Nanobody Substitutions Against a BON Domain-Containing Protein

Target, a BON domain-containing protein: MSEINVSAEDGYEPGLYEIRLKGHLDTRWADQFEGMSFTHESDGTTLLSGLVADQAALHGMLRKVRDLVLPLVSVIQVDRKQVED
Starting nanobody, the first working design, numbered sequentially along the chain: QVQLVESGGGVVQAGGSLRLSCAASGSLANVVDFAWYRQAPGNVRRLVAAITADGLRANYEDSVRGRFTISRDNAENTVSLQMNSLKPEDTAIYYCNVVKRDPTTKEYYDSWGQGTQVTVSS

The predicted pose of the binder on its target:
Amino acid sequence: MSEINVSAEDGYEPGLYEIRLKGHLDTRWADQFEGMSFTHESDGTTLLSGLVADQAALHGMLRKVRDLVLPLVSVIQVDRKQVED
Amino acid sequence: QVQLVESGGGVVQAGGSLRLSCAASGSLANVVDFAWYRQAPGNVRRLVAAITADGLRANYEDSVRGRFTISRDNAENTVSLQMNSLKPEDTAIYYCNVVKRDPTTKEYYDSWGQGTQVTVSS
């Protein structure tokens, strides 16, 4: 069991984030979200996912989300699993 | 499974340029990001740059913004890092990374290359 990631220094850890919006975000807005991929889910949500370098980058991303008309459903940091298993 | 092979590392004088390349093979469906990380001896591995699977949106750490450019060649399944205006503090092992999302389980997986050494002399 590795608990080291919990104690890692703030601002140095890259994180993989999911930001979920209710509704269908027009892909013309994609340029506003550096480093994020867009997926339109079958449940009617838009998923933004990608690597975010630090907390400042995350807050900048969330500010851009705030300016959208679509409701924010969730923001989560997701773990990654090793493929070679 | 994804296999990643980095190339293009070497020794270069400060102010110089290098271009790293990462050849990706295997199952490349559902890629979220390709990325370059670097690790100096005794330090943690840190994100340098990331690019979305379609090659259109890039993200950089502050210390390399404006000097480094990540790009993807969809036809060749390669990811490149153009490094300009190199500084001694850029000296590190550079690693290629890919992150995929399984659309069924919604879990994320990553794979890493073996690394390529970049050394910038003053």
């Amino acid at each position: 069991m590795s608990e080291i990631n919990v104690s890692a220094e703030d601002g140095y850890e890259p994180g993989l984030y999911e930001i979920r919006l209710k509704g269908h975000l027009d892909t013309r807005w994609a340029d506003q979200f550096e480093g994020m991929s867009f997926t339109h889910e079958s449940d009617g949500t838009t998923l933004l996912s990608g690597l975010v370098a630090d907390q400042a980058a995350l807050h900048g991303m969330l500010r851009k989300v705030r300016d959208l008309v679509l409701p924010l459903v969730s923001v989560i940091q997701v773990d990654r699993k090793q493929v070679e298993d | 499974q994804v296999q990643l092979v980095e190339s293009g590392g070497g020794v270069v004088q400060a102010g110089g340029s290098l271009r790293l390349s990462c050849a990706a093979s295997g199952s490349l469906a559902n890629v979220v990001d390709f990325a370059w990380y670097r690790q100096a001896p005794g330090n943690v591995r840190r994100l340098v740059a990331a690019i979305t699977a379609d090659g259109l949106r890039a993200n950089y750490e502050d210390s390399v913004r404006g000097r480094f450019t990540i790009s993807r060649d969809n036809a060749e399944n390669t990811v490149s890092l153009q490094m300009n205006s190199l500084k001694p503090e850029d000296t590190a092992i550079y690693y290629c990374n890919v992150v995929k999302r399984d659309p069924t389980t919604k879990e994320y997986y990553d794979s890493w290359g073996q690394g390529t050494q970049v050394t910038v002399s003053s």
The structures and outcomes below are all computed; nothing here has been measured at the bench.

Trial 1. Q: T52H and A58H both fall in CDR2, and V99I falls in CDR3. How does T52H + A58H + V99I compare with the working design?
A: It is expected to bind about as well, so the working design stays. T52 lies against target G35 and M36; H52 keeps M36 and adds hydrogen bonds to S37, one of them to its backbone. H58 grazes E34 and G35, as A58 does. I99 keeps V99's contacts with target L16 and R80 and also reaches L51. Elsewhere, V32's backbone hydrogen bond to S37 and Y108's contact with R80 disappear. Gains and losses may simply offset each other.

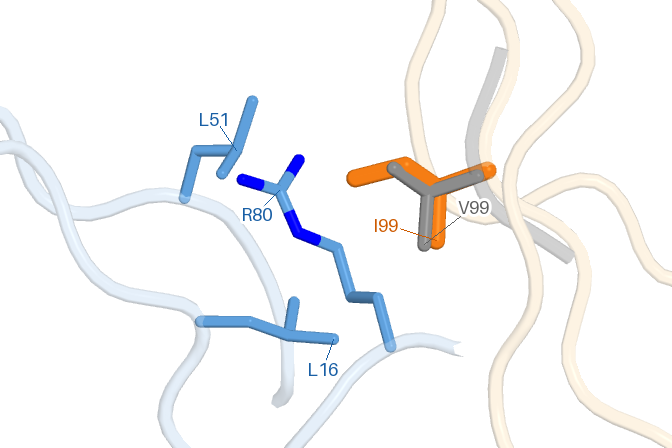
Close-up of V99I, with the old side chain in gray, the new one in orange and target residues L16, L51 and R80 in blue. Each close-up shows one of several predicted models, with close polar atoms joined by dashes; the discussion ignores those that don't recur across predictions.

Trial 2. Q: Three CDR3 positions change together: R101G + Y109R + D110Y. What becomes of the predicted binding?
A: This variant is far less likely to bind, by the model, and the working design stays. R101 forms salt bridges with target E18 and E41, Y109 lies against K81 and V83, and D110 pairs its charge with R80. The variant has no reliably predicted placement, so its new contacts can't be read. One plausible reason is lost charge pairing, since neither G101 nor Y110 carries a charge, but the three effects can't be separated.

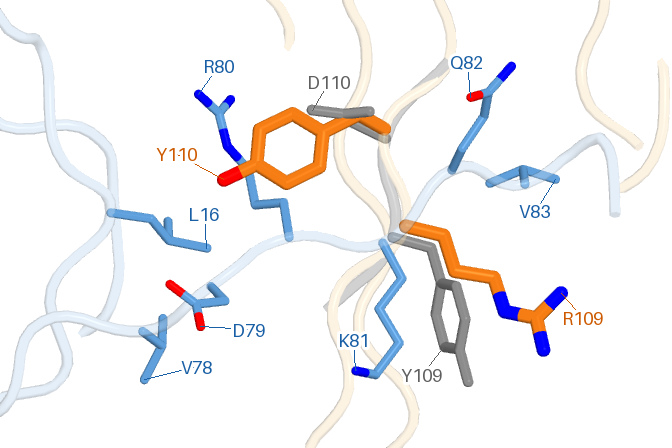
Close-up of D110Y and Y109R, the variant laid onto the earlier design's pose, with target residues including R80, K81 and V83.

Trial 3. Q: A50Y is in CDR2, while V99D and K106N are in CDR3. What does A50Y + V99D + K106N do?
A: It far underperforms the working design in silico and is set aside. In the working design, A50 is a small residue against target L51, V99 touches L16 and R80, and K106 forms a salt bridge with E41. The model can't place the variant with confidence. An acid at 99 is probably a poor partner for greasy L16, and N106 can't replace K106's charge, though the blame can't be divided.

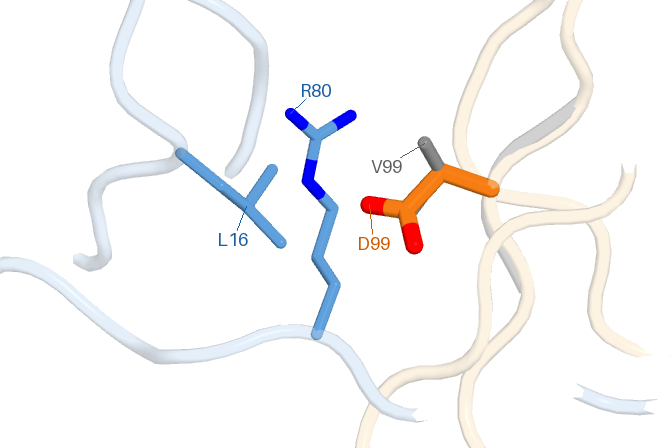
Close-up of V99D, the variant laid onto the earlier design's pose, with target residues L16 and R80.

Trial 4. Q: D33N changes CDR1 and Y108E changes CDR3. How does D33N + Y108E fare?
A: It is expected to be a far weaker binder, and the working design is kept. D33 holds the backbone of target L51 with a hydrogen bond. Y108 spreads over L16, E18, S49, V78 and R80, with a further hydrogen bond to E18. No dependable pose emerges for the variant. Glutamate lacks the tyrosine's aromatic ring and would put a negative charge near acidic E18, a likely but unisolated cause.

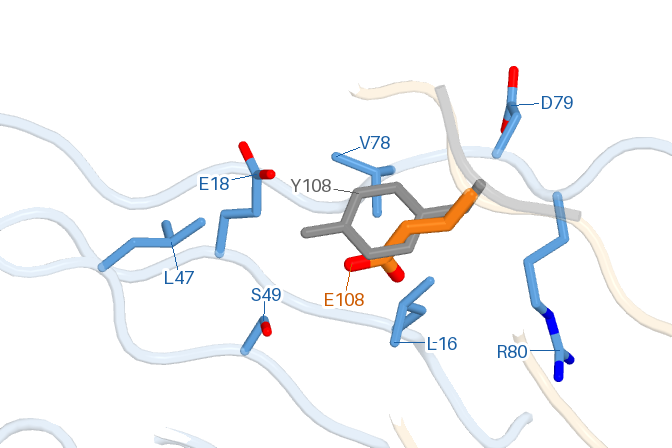
Close-up of Y108E, the variant laid onto the earlier design's pose, with target residues including L16, E18, S49 and V78.

Trial 5. Q: Two CDR2 positions change: T52S + N59L. Is the pair an improvement?
A: Yes, by a wide margin: it far outperforms the working design in silico and replaces it. N59 had a hydrogen bond to the backbone of target L51; L59 instead lies against L51 itself. S52 only grazes M36 and S37, a lighter touch than T52 had. R57 gains F38, while D33 loses its hold on L51 and L47 lets go of A53. Greasy leucine meeting greasy leucine may help, but the two substitutions aren't tested apart.

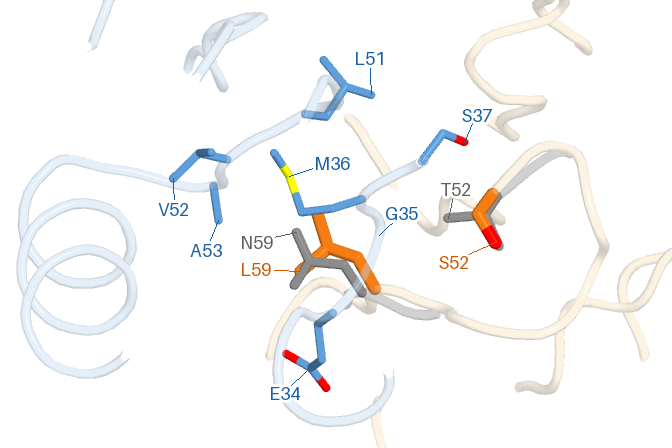
Close-up of N59L and T52S, with target residues including G35, M36, S37 and L51.

Trial 6. Q: A35Y places an aromatic ring in CDR1, and R101F places one in CDR3. What does A35Y + R101F do to the new working design?
A: It is less likely to bind, by the model, so the working design is unchanged. A35 had no steady contact; Y35 reaches target L51 and R80 and hydrogen-bonds to R80. F101 keeps R101's contact with L47 but gives up the salt bridges with E18 and E41. The whole pose also shifts, costing V32 its backbone hydrogen bond to S37. An uncharged ring can't answer two acids, which may outweigh Y35's gains.

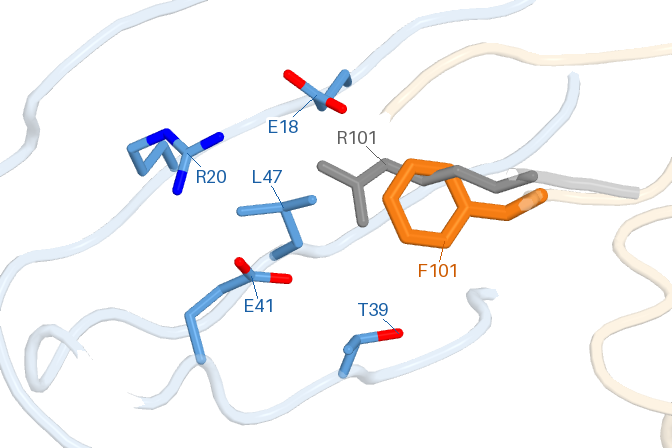
Close-up of R101F, with target residues E18, R20, T39, E41 and L47.

Trial 7. Q: A58H and L59D alter CDR2, and S111L alters the end of CDR3. Where does A58H + L59D + S111L land?
A: Far below the working design, which it is not expected to match; the working design stays. L59 rests against target L51, whereas D59 moves to A53. H58 has no steady contact, and L111 gains one with V83. D33 recovers its contacts with L51, yet R57 loses F38 and its hydrogen bond to the backbone of M36. Charged aspartate is a poor substitute for leucine beside L51, a probable contributor among three substitutions.

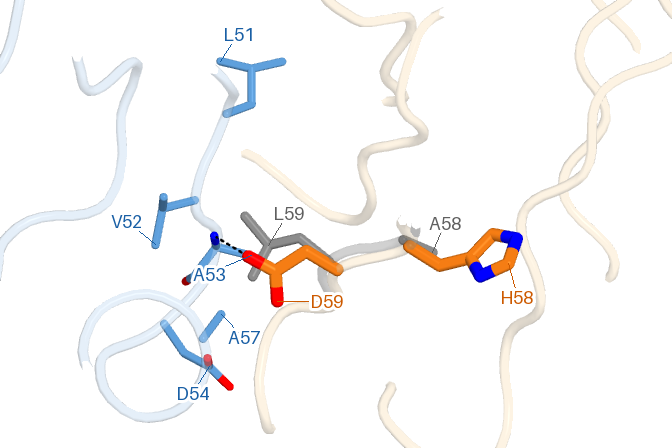
Close-up of L59D and A58H, the old binder laid onto the new pose, with target residues including L51 and A53.

Trial 8. Q: D33T is in CDR1, and D110E lengthens an acid in CDR3. How does D33T + D110E perform?
A: It is expected to be a stronger binder and becomes the working design. D33 only grazed target G50 and L51; T33 sits firmly against L51. E110 keeps D110's salt bridge with R80 and its backbone hydrogen bonds with K81 and V83, then adds a hydrogen bond to Q82. L47 loses L51, and V99 loses its firm contact with R80. The longer acid keeps its charge while reaching farther, which may help, though D33T could contribute too.

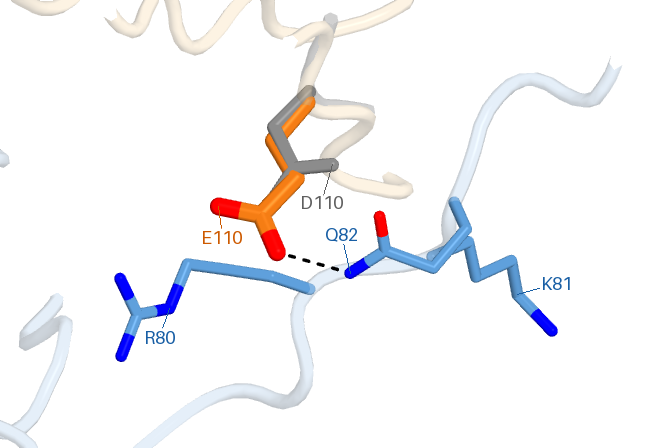
Close-up of D110E, with target residues R80, K81 and Q82.

Trial 9. Q: A53G trims CDR2, while V99I and Y109K alter CDR3. Does A53G + V99I + Y109K move the prediction?
A: Hardly: the model rates it level with the working design, which stays. G53 preserves A53's backbone hydrogen bond to target S37. I99 settles against L16 and L51, where V99 only grazed L16 and R80. K109 keeps V83 but drops K81. Y108 gains R80, while E107 loses K81 and E110 loses its hydrogen bond to Q82. The contacts show a trade rather than a clear gain.

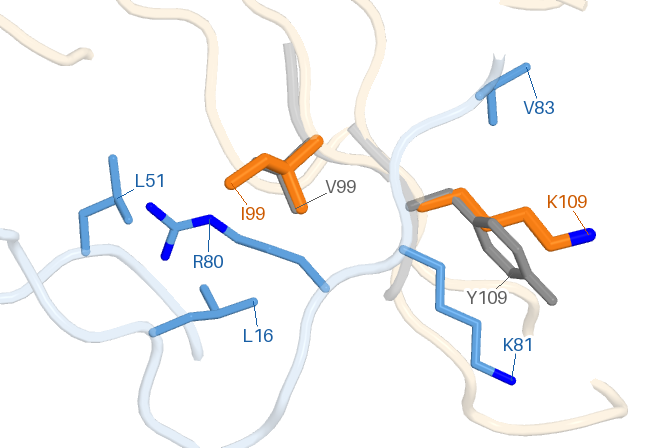
Close-up of V99I and Y109K, with target residues L16, L51, R80, K81 and V83.

Trial 10. Q: V99I + Y109K now comes without A53G. Does leaving position 53 alone matter?
A: Not noticeably; this pair also performs in silico about as well as the working design, which is retained. I99 again reaches target L16 and L51. K109 keeps both of Y109's neighbors, K81 and V83. Y108 gains R80, but E107 loses K81 and E110 loses its contacts with Q82. Read beside trial 9, this suggests that A53G has little effect in this setting.

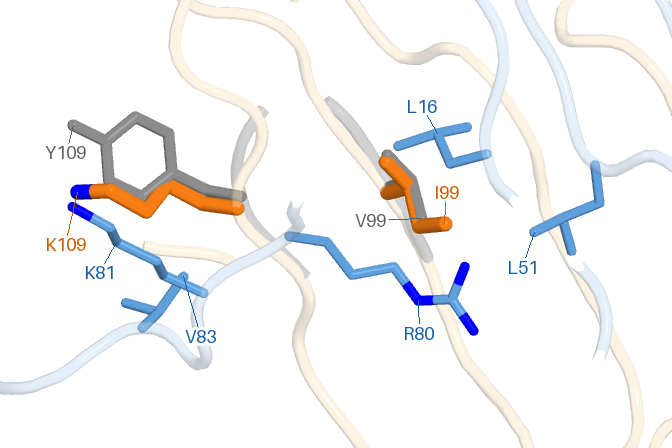
Close-up of Y109K and V99I, with target residues L16, L51, R80, K81 and V83.

Trial 11. Q: L59I reshapes a greasy CDR2 side chain, and Y108N and Y109E replace neighboring CDR3 tyrosines. What does L59I + Y108N + Y109E do?
A: It is far less likely to bind, by the model, and goes no further. In the working design, L59 rests against target E34, Y108 covers L16, E18, S49 and V78, and Y109 covers K81 and V83. The variant's position on the target is too uncertain to interpret. Losing two aromatic rings at once is a likely reason, but L59I can't be cleared of blame.

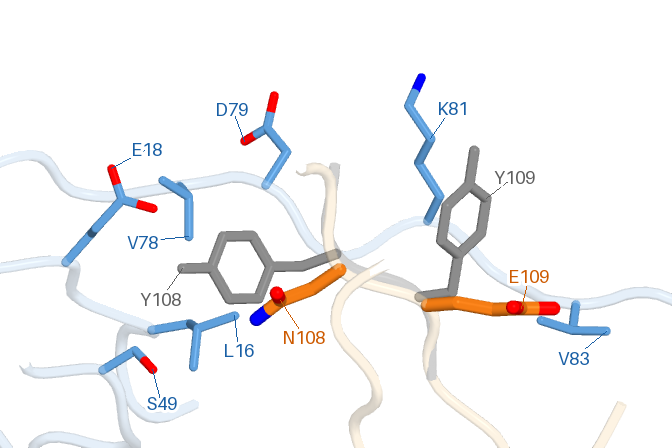
Close-up of Y108N and Y109E, the variant laid onto the earlier design's pose, with target residues including L16, E18, K81 and V83.

Trial 12. Q: T33N and A35S are in CDR1, and A53G is in CDR2. How does T33N + A35S + A53G compare?
A: It outperforms the working design in silico and takes its place. T33 rested against target L51; N33 does too, and adds hydrogen bonds to the backbone of G35 and L51. S35 grazes L51 just as A35 did, and G53 keeps the backbone hydrogen bond to S37. Asparagine's polar side chain, suited to hydrogen bonding, offers the clearest explanation, although the trio isn't separated.

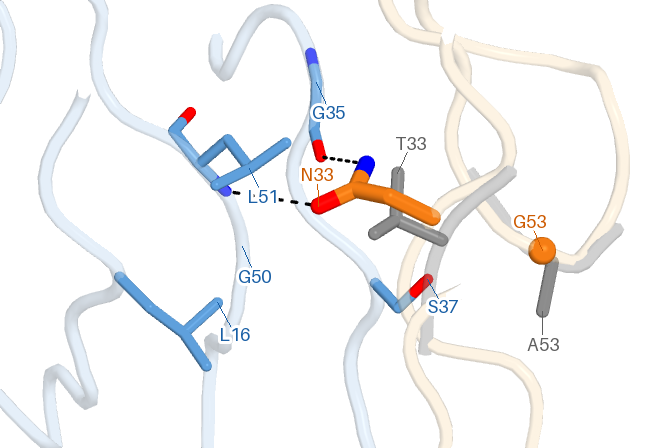
Close-up of T33N and A53G, with target residues L16, G35, S37, G50 and L51.

Trial 13. Q: G53K extends a CDR2 residue, and R101P replaces a CDR3 arginine. What does G53K + R101P do?
A: It underperforms in silico, leaving the working design in place. K53 keeps the backbone hydrogen bond to target S37 and adds side-chain contact there. P101 has no steady contact, whereas R101 had salt bridges with E18 and E41 and rested against L47. V99 gains R80, and Y108 loses S49. Uncharged proline can't pair with the two acids, the likelier cost here, though G53K isn't tested alone.

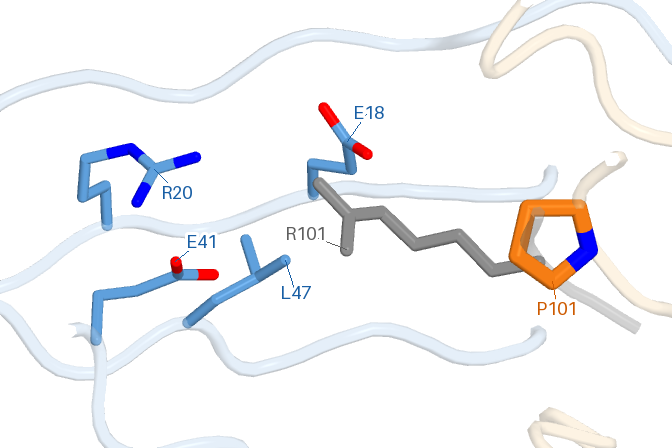
Close-up of R101P, with target residues E18, R20, E41 and L47.

Trial 14. Q: R57L is in CDR2; Y108H and Y109L are in CDR3. How does R57L + Y108H + Y109L fare?
A: It is expected to be a far weaker binder, so the working design stands. L57 keeps target D31 and F38 but loses R57's contact with E34 and its hydrogen bonds with the backbones of G35 and M36. H108 keeps most of Y108's contacts, missing S49, while L109 keeps only V83. N33 also loses both hydrogen bonds, and V99 loses L16. Leucine can't supply arginine's charge or side-chain hydrogen bonding, one probable reason among several.

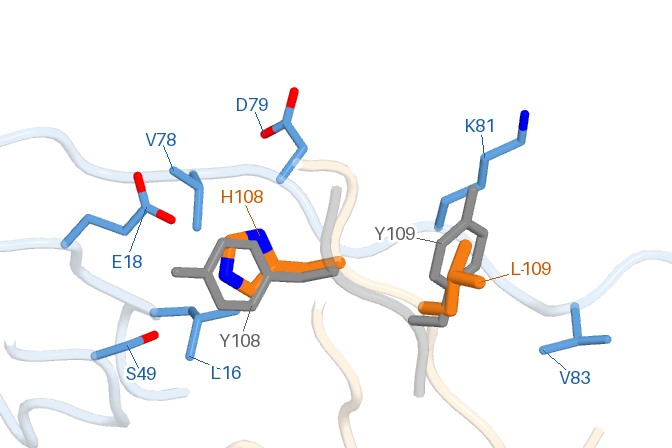
Close-up of Y108H and Y109L, with target residues including L16, E18, S49, K81 and V83.

Trial 15. Q: R57H and A58Y change CDR2, and E110R reverses a charge in CDR3. What is the effect of R57H + A58Y + E110R?
A: A very large drop in predicted binding; the working design remains. H57 touches only target E34 and G35, losing R57's hydrogen bonds, and Y58 finds no steady contact. R110 keeps the backbone hydrogen bonds with K81 and V83 and gains a salt bridge with E13, but now sits by R80 with the same charge. N33 loses both hydrogen bonds. Repulsion at R80 is a likely cost, though not an isolated one.

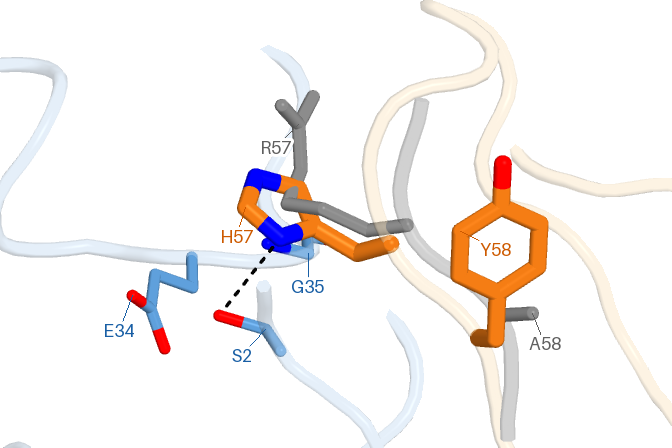
Close-up of R57H and A58Y, the old binder laid onto the new pose, with target residues S2, E34 and G35.

Trial 16. Q: Two CDR3 residues change: V99S + Y109R. Does the pair help or hurt?
A: It hurts: the variant is less likely to bind, by the model, and the working design is kept. V99 rests against target L16, but S99 has no steady contact. R109 keeps V83 and loses K81, which E107 also loses. L59 gains L51 without rescuing the result. Small, polar serine is poorly suited to greasy L16, a reasonable explanation, though Y109R may share the blame.

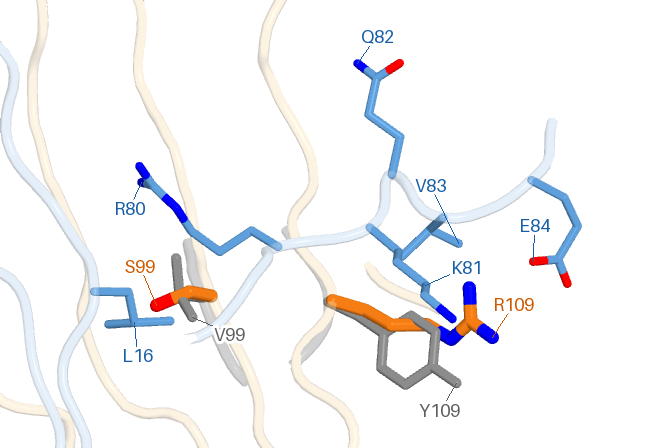
Close-up of Y109R and V99S, with target residues including L16, K81 and V83.

Trial 17. Q: A50V adds bulk in CDR2, and Y109L removes an aromatic ring in CDR3. How does A50V + Y109L compare?
A: It is expected to be a weaker binder, and the working design holds. V50 gains a firm contact with target L51, which A50 only grazed. L109 keeps V83 but not K81. N33 loses its hydrogen bonds to the backbone of G35 and L51, along with its contact with L51. Those losses may outweigh V50's gain, but the contacts don't show which substitution displaces N33.

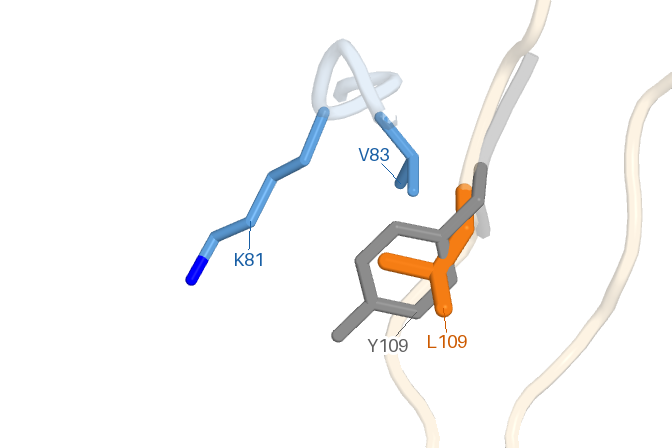
Close-up of Y109L, with target residues K81 and V83.

Trial 18. Q: Two CDR2 residues change: R57Q + L59T. What happens to the prediction?
A: The pair underperforms in silico, and the working design is unchanged. Q57 touches only target G35, while R57 reached D31, E34 and F38 and hydrogen-bonded with the backbones of G35 and M36. T59 keeps E34 and adds G35. N33 loses both hydrogen bonds, and V99 loses L16. Glutamine lacks the positive charge that suits acidic D31 and E34, a likely part of the cost.

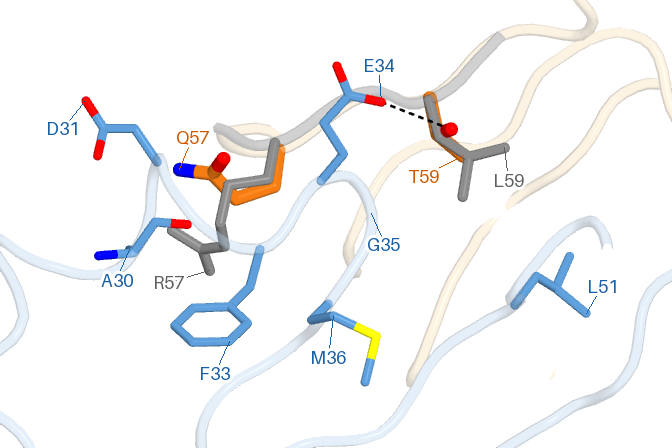
Close-up of R57Q and L59T, with target residues including D31, E34, G35 and M36.

The best design overall is the one from trial 12. It carries D33N, A35S, T52S, A53G, N59L and D110E relative to the start, which it far outperforms in silico: QVQLVESGGGVVQAGGSLRLSCAASGSLANVVNFSWYRQAPGNVRRLVAAISGDGLRALYEDSVRGRFTISRDNAENTVSLQMNSLKPEDTAIYYCNVVKRDPTTKEYYESWGQGTQVTVSS

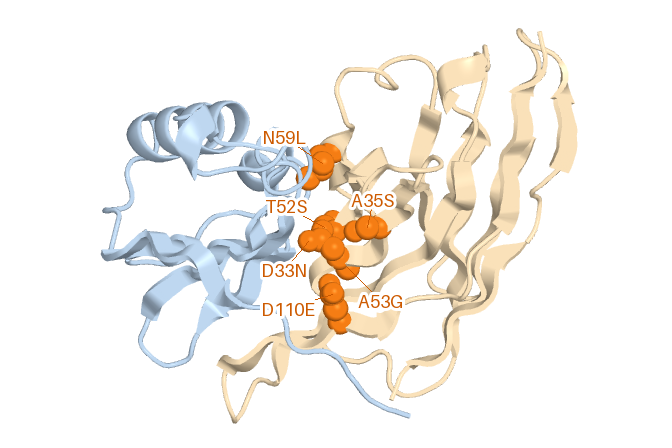
The whole final complex, with the target in pale blue, the binder in pale orange and the side chains that differ from the start as orange spheres.

What this target wants from a binder

The predictions favor a CDR3 that matches charge with charge and grease with grease. Position 101 wants arginine, facing target E18 and E41; glycine, phenylalanine and proline all came in losing combinations. Position 110 wants an acid opposite R80: glutamate appears in a winning pair, while tyrosine and arginine appear in far weaker variants. Position 99 wants a greasy side chain near L16. Isoleucine matches valine, whereas aspartate and serine accompany losses.

Tyrosine is the safest choice at 108, where it covers L16, E18, S49 and V78; glutamate, asparagine and histidine all came in far weaker combinations. Position 109 is more forgiving, since lysine held level twice, but arginine, glutamate and leucine appeared only in losing sets.

In CDR2, keep arginine at 57, near D31 and E34, and leucine at 59. Their replacements all lost, always in company. Glycine at 53 seems harmless. In CDR1, asparagine at 33 fits the best design through hydrogen bonds to the backbone of G35 and L51, yet it also appeared beside Y108E in a far weaker variant, so it can't carry a design alone.

Above all, avoid removing or reversing a paired charge, or putting a charge where a greasy side chain meets L16 or L51. Most substitutions were tested in groups, so these are leanings in the predictions, not proven rules.